The starting design is an antibody Fv directed at Protein AF-9 homolog (yaf9) from Schizosaccharomyces pombe.

Target: MAPNTRVSKCQISRPILVGNDAKPLTKEEKEKAPTDHTHTWRIFVEGVDGEDISKWVRKVVFKLHDTYNNPTRTIESPPFEVIETGWGEFDIMVRIFFAPEAHEKALTFYHHLKLHPYGPRMEEMKASGGLVESVQYEEIVFNEPFEYTYKLLSQNPIGDGHGLAVESEPDHPFSQQLEQDEADKLDFAIQEVKKTIEMYKQQVQSLQGQKSSTPVE

Starting design: VH: QVQLVQSGAEVKKPGASVKVSCKASGYTFTSYYMNWVRQAPGQGLEWIGVINPSRGSTWLDQKFKDRVTITVDKSTSTAYMELSSLRSEDTAVYYCARSGYVQKSGGDYFDYWGQGTLVTVSS VL: EIVLTQSPATLSLSPGERATLSCRASQSVEYSGYSYMNWFQQKPGQPPKLLIHDASNRATGVPSRFSGSGSGTDFTLTISSLEPEDFAVYFCQQYSDWPYTFGGGTKVEIK

Folding the sequences together gives this model.
């Protein structure tokens, strides 16, 4: 379909989460994994607050370390994720492709895969049996989008009305409303990450109660 | 008014390391990706890698992965590239180059370049 | 990785003549009507200077005698009437896939 005209002096934003989670392999999982693998991990792109991003994301490409079979993974439908096992931390390229009708260039994020407890929450991660999350809150800004994109996003507003179209400023791609929306979505994303950690903690506690465990660093 | 100013030329022996700096001014340092590109004498351009200065995350060409470290110091708006285990074929001019806005859909093109840093590796 | 082949390697012309430089990619660098192809000018002792981004868009401050065209795998840089300052090496560069790659260059020199 031929592209429509762009909507002048308009910005629309959409928050996403780009990140990974990981945990040590269970005894059963280790028996099925390659001998030197120690963790299962999941790299993903997902919406905030359960939003379905597949309405405007056509596909996501994850480029893994060259040691993986078929290291360029193309995911054309949700969930936009790759689940693997491994032992090492490495950088993953995450490229997000939009609907062809939107005439938007692909957007690239770099993510360092985390398997081991790190940062300010290191002790929490260790206490959870090595459950690790590394998640970035990102704001995708559509500046003067084509009418296709404008209609699509306007028909699917983010939750509490945040992320509505705003007038763009010539020298700044973001407005104060977009900045406030980003901060609010970051707070929400942090809470969702905490919920996911609690879920994995419950899984680990259940498994540890069935067998003795040895601390691993 | 955007400016990228690199550290001066270096002469190194094989097996040594070099750390090249790139100080940015005239824009918000953490809002744009920073790249490193090199050019051997009389040769074409070779992309080395990129860093998100806000997050510190990097992507490196696999041919450099074990020898290159790209970092930033946000407080001084300075990017660094360190290349270790130098070989004679690493003799090149090393450039930093700014590219796309980290939160914007759009092009990832090198609009501003540093002046280059000649690194000479000779025995 | 995507290989960019530039031709000719050298283009010997006089001021006032039209220069046509070619760049061919080993696979398509196009998605959704965008071509992820840029052009740079480089003079001796200087860093590259962005001329054209996304196949056809002149960068800020680039004279109108420079134009880019093409799509998919085949791209052209045209200099409609060469000025003395245009004698330089020109590189194409793709950012469709990682790693980013550059063409080998076309040297435009005085006949």
């Amino acid at each position: 379909m031929a592209p429509n005209t762009r909507v002048s002096k308009c910005q629309i934003s959409r928050p996403i989460l780009v990140g990974n989670d990981a945990k040590p392999l269970t005894k059963e999982e280790k028996e099925k994994a390659p001998t030197d693998h120690t963790h299962t991990w999941r790299i993903f792109v997902e919406g905030v607050d359960g939003e379905d991003i597949s309405k405007w994301v056509r596909k996501v490409v994850f480029k893994l370390h060259d040691t993986y079979n078929n290291p360029t993974r193309t995911i054309e439908s949700p969930p936009f994720e790759v689940i693997e096992t491994g032992w090492g931390e490495f950088d993953i390229m995450v490229r997000i492709f939009f609907a062809p009708e939107a005439h938007e260039k692909a957007l690239t994020f770099y993510h360092h895969l985390k398997l081991h407890p790190y940062g300010p929450r290191m002790e929490e991660m260790k206490a959870s049996g090595g459950l690790v999350e590394s998640v970035q809150y990102e704001e995708i800004v559509f500046n003067e989008p084509f009418e296709y994109t404008y209609k699509l996003l306007s028909q699917n507003p983010i939750g509490d009305g945040h992320g509505l179209a705003v007038e763009s400023e010539p020298d700044h791609p973001f407005s104060q409303q977009l900045e406030q929306d980003e901060a609010d979505k970051l707070d929400f994303a942090i809470q969702e990450v905490k919920k996911t950690i609690e879920m994995y903690k419950q899984q680990v506690q259940s498994l540890q109660g069935q067998k003795s465990s040895t601390p691993v660093e | 008014q955007v400016q990228l100013v690199q550290s001066g030329a270096e002469v190194k022996k094989p097996g040594a390391s070099v750390k090249v700096s790139c100080k940015a001014s005239g824009y918000t340092f953490t809002s744009y990706y920073m790249n490193w590109v090199r050019q051997a004498p009389g040769q074409g351009l070779e992309w080395i890698g990129v860093i998100n200065p806000s997050r510190g995350s990097t992507w490196l060409d696999q041919k450099f992965k074990d020898r290159v470290t790209i970092t930033v110091d946000k407080s001084t708006s300075t990017a660094y590239m360190e290349l270790s285990s130098l070989r004679s074929e690493d003799t090149a001019v090393y450039y930093c180059a700014r590219s796309g806005y980290v939160q914007k859909s759009g092009g990832d093109y090198f609009d501003y370049w540093g002046q280059g840093t000649l690194v000479t590796v000779s025995s | 990785e995507i290989v960019l082949t530039q031709s000719p390697a050298t283009l010997s012309l006089s001021p006032g003549e039209r220069a046509t430089l070619s760049c061919r990619a080993s696979q398509s660098v196009e998605y959704s009507g965008y071509s992820y192809m840029n052009w740079f000018q480089q003079k001796p002792g200087q860093p590259p200077k962005l001329l054209i981004h996304d196949a056809s868009n002149r960068a800020t401050g680039v004279p109108s005698r420079f134009s880019g065209s093409g799509s998919g795998t085949d791209f052209t840089l045209t200099i409609s009437s060469l000025e003395p300052e245009d004698f330089a090496v020109y590189f194409c560069q793709q950012y469709s896939d990682w790693p980013y790659t550059f063409g080998g260059g076309t040297k435009v020199e005085i006949k």

All structures here are computed, so every effect on binding is a prediction rather than a measurement. Numbering is sequential along each chain.

VH Y33, V50, S57 and W59 join VL W98 around target Y110, while VH R55 forms a salt bridge with target E138. VL Y31, S32 and Y34 lie along target F97 to K105, and VL D54 pairs with that lysine. Each mutant is compared with the reference, the best design so far.

Problem: VH N52 has no steady target contact. What does N52Y do?

Solution: Predicted binding is about the same, and the reference stays. Y52 hydrogen-bonds to target E138, but VH R55 loses its bond to the target Y137 backbone, so gains and losses may cancel.

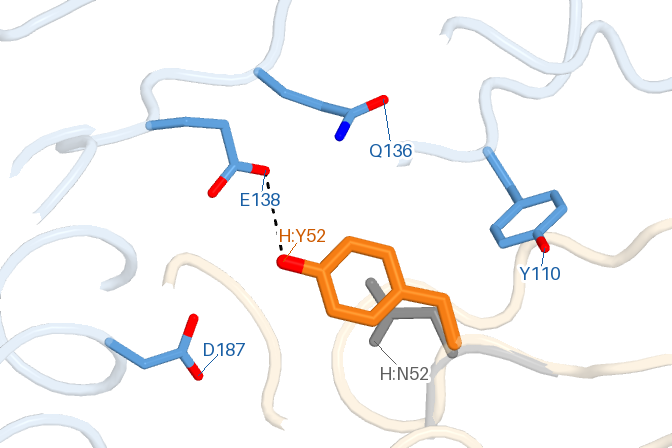
VH N52Y is shown near target Q136 and E138, with the old side chain gray, the new one orange and target residues blue. Each close-up shows one of several predicted models, with close polar atoms joined by dashes; the text follows the consensus of the predictions, so the two can differ.

Problem: VH R55 touches target Q136, Y137 and E138, while VH S99 has no steady partner. How does R55G+S99Y fare?

Solution: It is predicted to impair binding greatly and is dropped. The model cannot place this mutant reliably, so contacts offer no explanation.

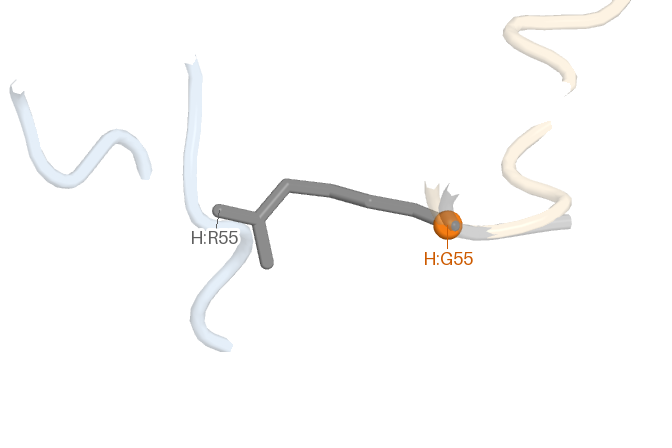
VH R55G is shown with no target residue close enough to draw.

Problem: VH N35 makes no steady contact, V50 rests against target Y110, and R55 pairs with target E138. What about VH N35H+V50I+R55G?

Solution: This is computed to be favorable and becomes the reference. I50 still meets target Y110, while H35 and G55 lack steady partners. The binder shifts, adding hydrogen bonds from the VH W59 backbone to target D91 and from VL W98 to target Y110. These may outweigh the lost salt bridge.

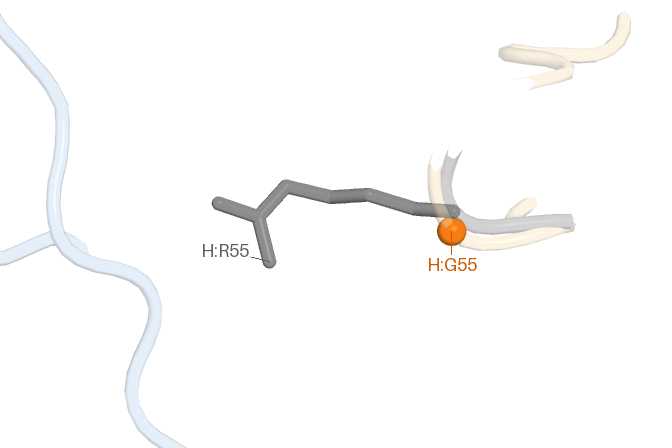
VH R55G appears without any target residue in drawing range.

Problem: VH I50 contacts target Y110 and G55 is free; VH K104 grazes target V141 and N143, and S105 grazes target K105. What follows from VH I50V+G55R+K104R+S105V?

Solution: Binding is predicted to change little, so the reference stands. R55 regains target E138, R104 leans on target N143, and V105 nestles against target F98, E104 and F142, pairing backbones with V141. VH Y33 loses target T108 and Y110 as the binder moves, perhaps offsetting the gains.

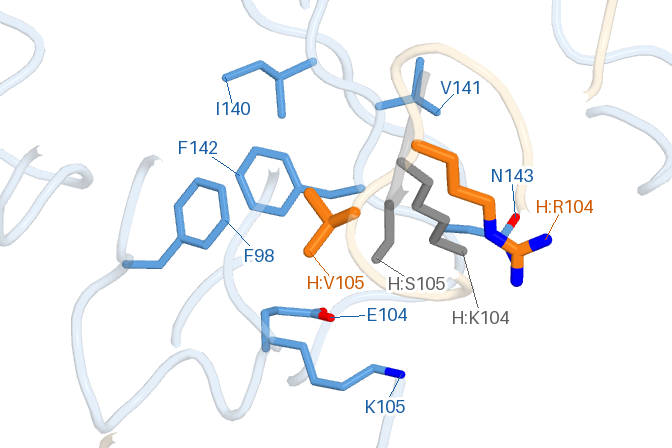
VH K104R+S105V is shown beside target F98, E104 and V141 to N143.

Problem: Neither VH G55 nor VH G107 steadily touches the target. What does G55R+G107S do?

Solution: The mutant is expected to be a much weaker binder and is discarded. No dependable binding position emerges. Losing glycine's flexibility at 107 may disturb this version of CDR-H3, but that mutation is not isolated.

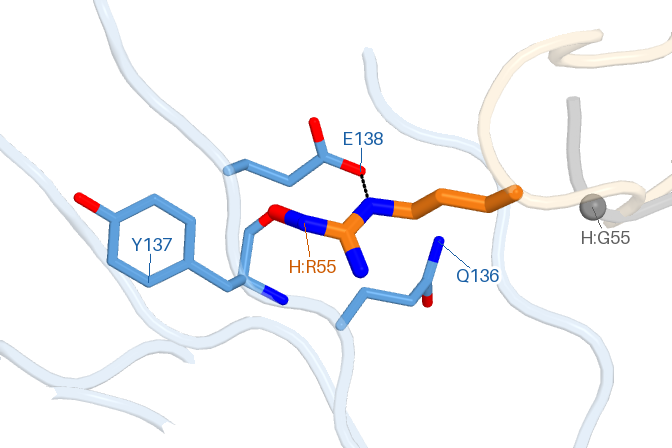
VH G55R is shown with target Q136, Y137 and E138.

Problem: VH I50 still meets target Y110, G55 is free, and S105 brushes target K105. How does VH I50V+G55R+S105V compare?

Solution: It is computed to be roughly neutral and is not kept. R55 reaches target E138 and V105 again meets target F98 and F142, but VH W59 loses its bond to target D91. The similar outcome with and without VH K104R suggests that swapping these positive side chains matters little.

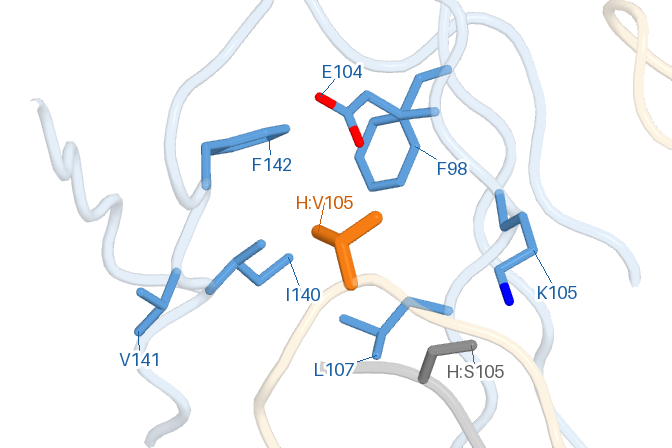
VH S105V is shown among target F98, E104, L107 and F142.

Problem: VH Q103 has no steady contact in the reference. What happens with Q103I alone?

Solution: It is predicted to weaken binding sharply and is rejected. The modeled complex is too uncertain to show why.

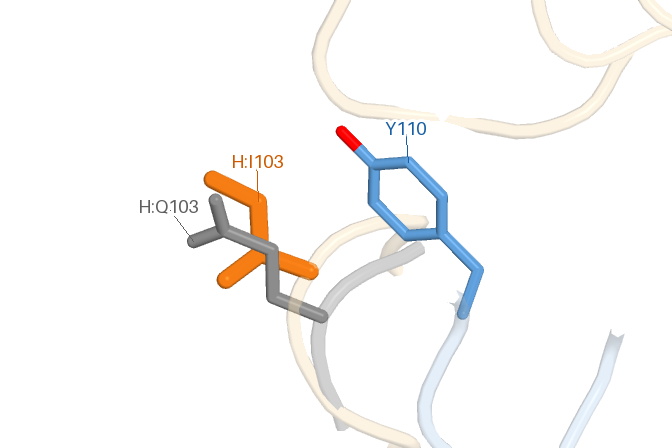
VH Q103I is shown with target Y110.

Problem: VL S32 touches target P100 and hydrogen-bonds to its backbone; VL G33 and VH G55 lack steady contacts. What comes of VH G55R with VL S32N+G33E?

Solution: The combination is predicted to improve binding and becomes the reference. VH R55 recovers target Q136, Y137 and E138. VL N32 bonds to the target E104 backbone, and VL E33 lies against target H103 and hydrogen-bonds to it. Polar pairing at two separate patches probably helps, though no single mutation can be credited.

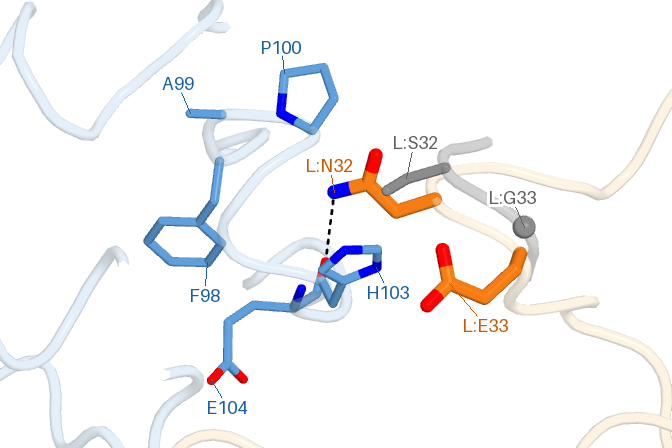
VL S32N+G33E is shown beside target P100, H103 and E104.

Problem: VH Q103 now skims target E138 and E139. What does Q103I do in this setting?

Solution: It is computed to be unfavorable, and the reference holds. I103 pairs backbones with target V141, but its nonpolar side chain lies against acidic target E139 and E182. VL W98 also slips off target R95 and T108, so the shifted fit may cost more than it brings.

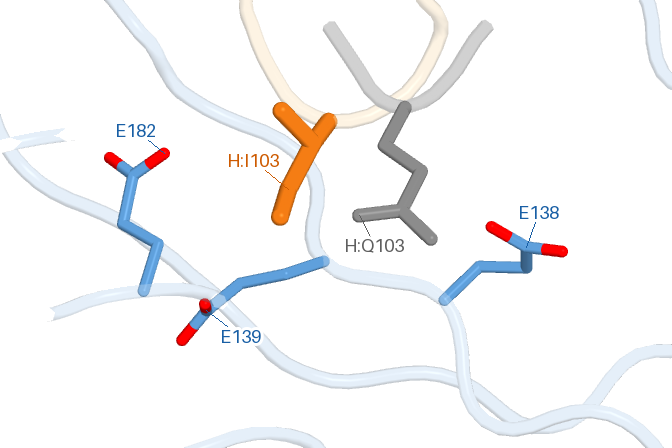
VH Q103I is shown near target E138, E139 and E182.

Problem: VH K104 and S105 both lightly contact target L107 and V141. How does K104T+S105V fare?

Solution: A weaker binder is expected, so the pair is set aside. T104 meets target N143, and V105 again contacts target F98, E104 and F142 and bonds to V141. Elsewhere VH T58 loses target D91 and VH Q62 loses target D66, but the contacts do not clearly explain the decline.

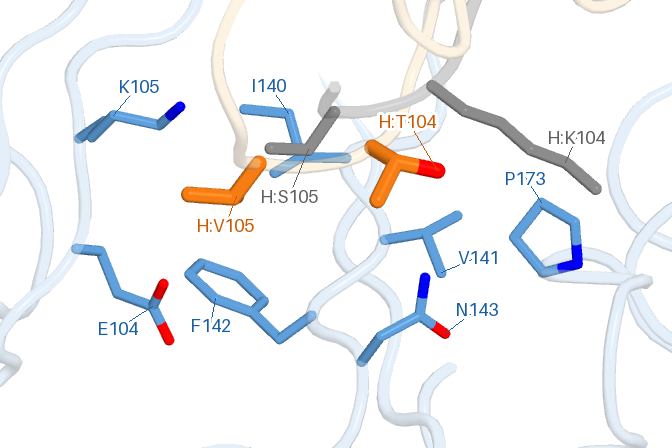
VH K104T+S105V is shown with target E104 and V141 to N143.

Problem: VH Q103 skims target E138 and E139, while K104 and S105 brush target L107 and V141. What about VH Q103I+K104T+S105V together?

Solution: Predicted binding is level with the reference, which stays. I103 and V105 both make backbone hydrogen bonds with target V141, while T104 makes only glancing contacts. Pairing along this strand may explain why the whole does better than its parts, although VL E33 loses its bond to target H103.

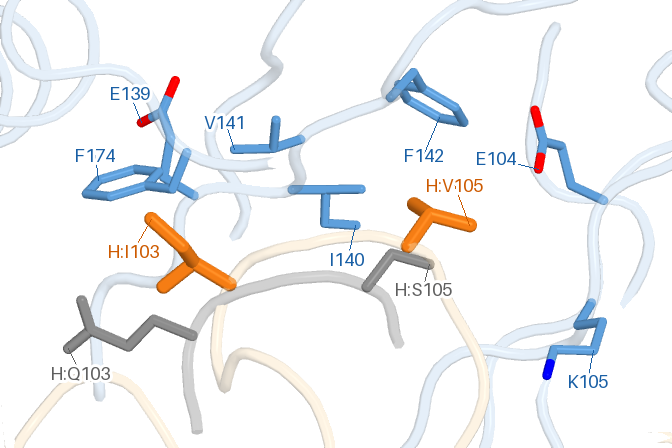
VH Q103I+S105V is shown alongside target E139 to F142 and F174.

Problem: VH Q103, K104 and S105 have those same light contacts, VH I50 meets target Y110, and VH G107 grazes target K105. What does I50V+Q103I+K104T+S105V+G107S do?

Solution: It is predicted to strengthen binding, and all five mutations enter the reference. I103 and V105 pair with target V141, V50 keeps target Y110, and S107 has no steady partner. Only I50V+G107S separates this from the previous mutant, so one or both may help the remodeled loop settle as the binder shifts. S107 is evidently tolerated in this context.

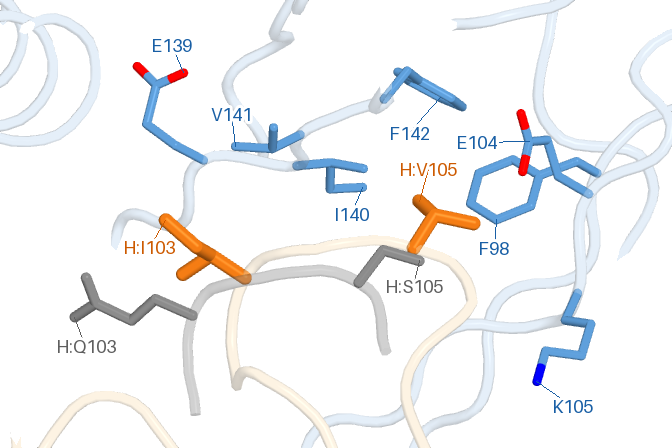
VH Q103I+S105V is shown with target F98, E104, V141 and F142.

Problem: VH H35, S99 and G100 have no steady contacts, and VH V102 brushes target L107 and F109. What is the effect of H35N+S99G+G100E+V102T?

Solution: It is computed to be strongly favorable and becomes the reference. N35 and G99 make no steady contact, E100 only skims target R95 and T108, and T102 grazes target L107 to F109. VH V105 gains a backbone bond with target N143, and VL Y100 bonds to target Y110. The benefit may therefore be indirect, through loop shape, and cannot be assigned to one mutation.

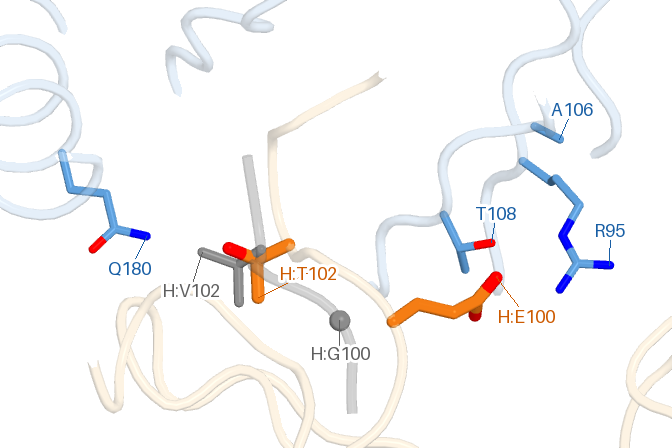
VH G100E+V102T is shown near target R95, A106 and T108.

Problem: VH S31 touches and hydrogen-bonds to target Q176. What does S31N change?

Solution: No real change in binding is predicted, and S31 stays. N31 moves to target Q177 and Q180, and VH T30 and S54 gain bonds to target D184. VH V105 loses its bond with target N143, possibly balancing these additions.

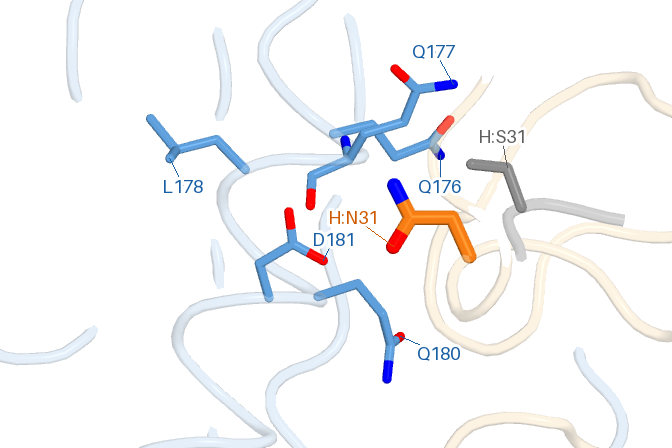
VH S31N is shown beside target Q176, Q177 and Q180.

Problem: VH Q62, in the framework, grazes target H65, and VH Y112 has no steady contact. How does Q62R+Y112I compare?

Solution: It is expected to bind about equally well and is not adopted. R62 bonds to target H65 and forms a salt bridge with target D66, while I112 remains unengaged. Surface charge pairs compete with water, which may limit their value here.

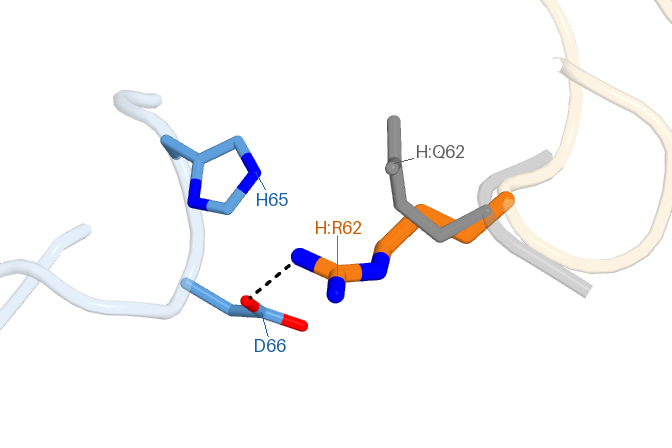
VH Q62R is shown with target H65 and D66.

The best design overall is the reference established by VH H35N+S99G+G100E+V102T. Its modeled interface is confident, and it is expected to be a much stronger binder than the start. It carries VH S99G+G100E+V102T+Q103I+K104T+S105V+G107S and VL S32N+G33E, with VH 35, 50 and 55 back at their original residues.

Final design: VH: QVQLVQSGAEVKKPGASVKVSCKASGYTFTSYYMNWVRQAPGQGLEWIGVINPSRGSTWLDQKFKDRVTITVDKSTSTAYMELSSLRSEDTAVYYCARGEYTITVGSDYFDYWGQGTLVTVSS VL: EIVLTQSPATLSLSPGERATLSCRASQSVEYNEYSYMNWFQQKPGQPPKLLIHDASNRATGVPSRFSGSGSGTDFTLTISSLEPEDFAVYFCQQYSDWPYTFGGGTKVEIK

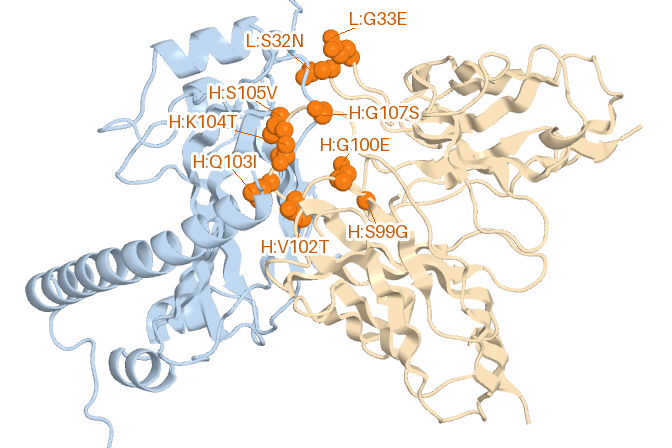
The final complex shows the target in pale blue and the binder in pale orange, with side chains that differ from the start as orange spheres.

The predictions favor an aromatic and aliphatic cluster around target Y110, supplied by VH Y33, V50 and W59 and VL W98. They also favor CDR-H3 pairing its backbone with target V141 and N143, with beta-branched residues at VH 103 to 105 and the valine against target F98 and F142. Around these sit polar partners: VH R55 for target E138, VL E33 for target H103 and VL D54 for target K105. The arginine is compatible with a good fit, though one improved mutant lacks it.

The predictions argue against remodeling CDR-H3 piecemeal, since VH Q103I and K104T+S105V are each unfavorable separately and appear in an improved design only together and with further mutations. They also give little reward for extra peripheral polar contacts at VH 31, 52 or 62, where each gain comes with losses elsewhere.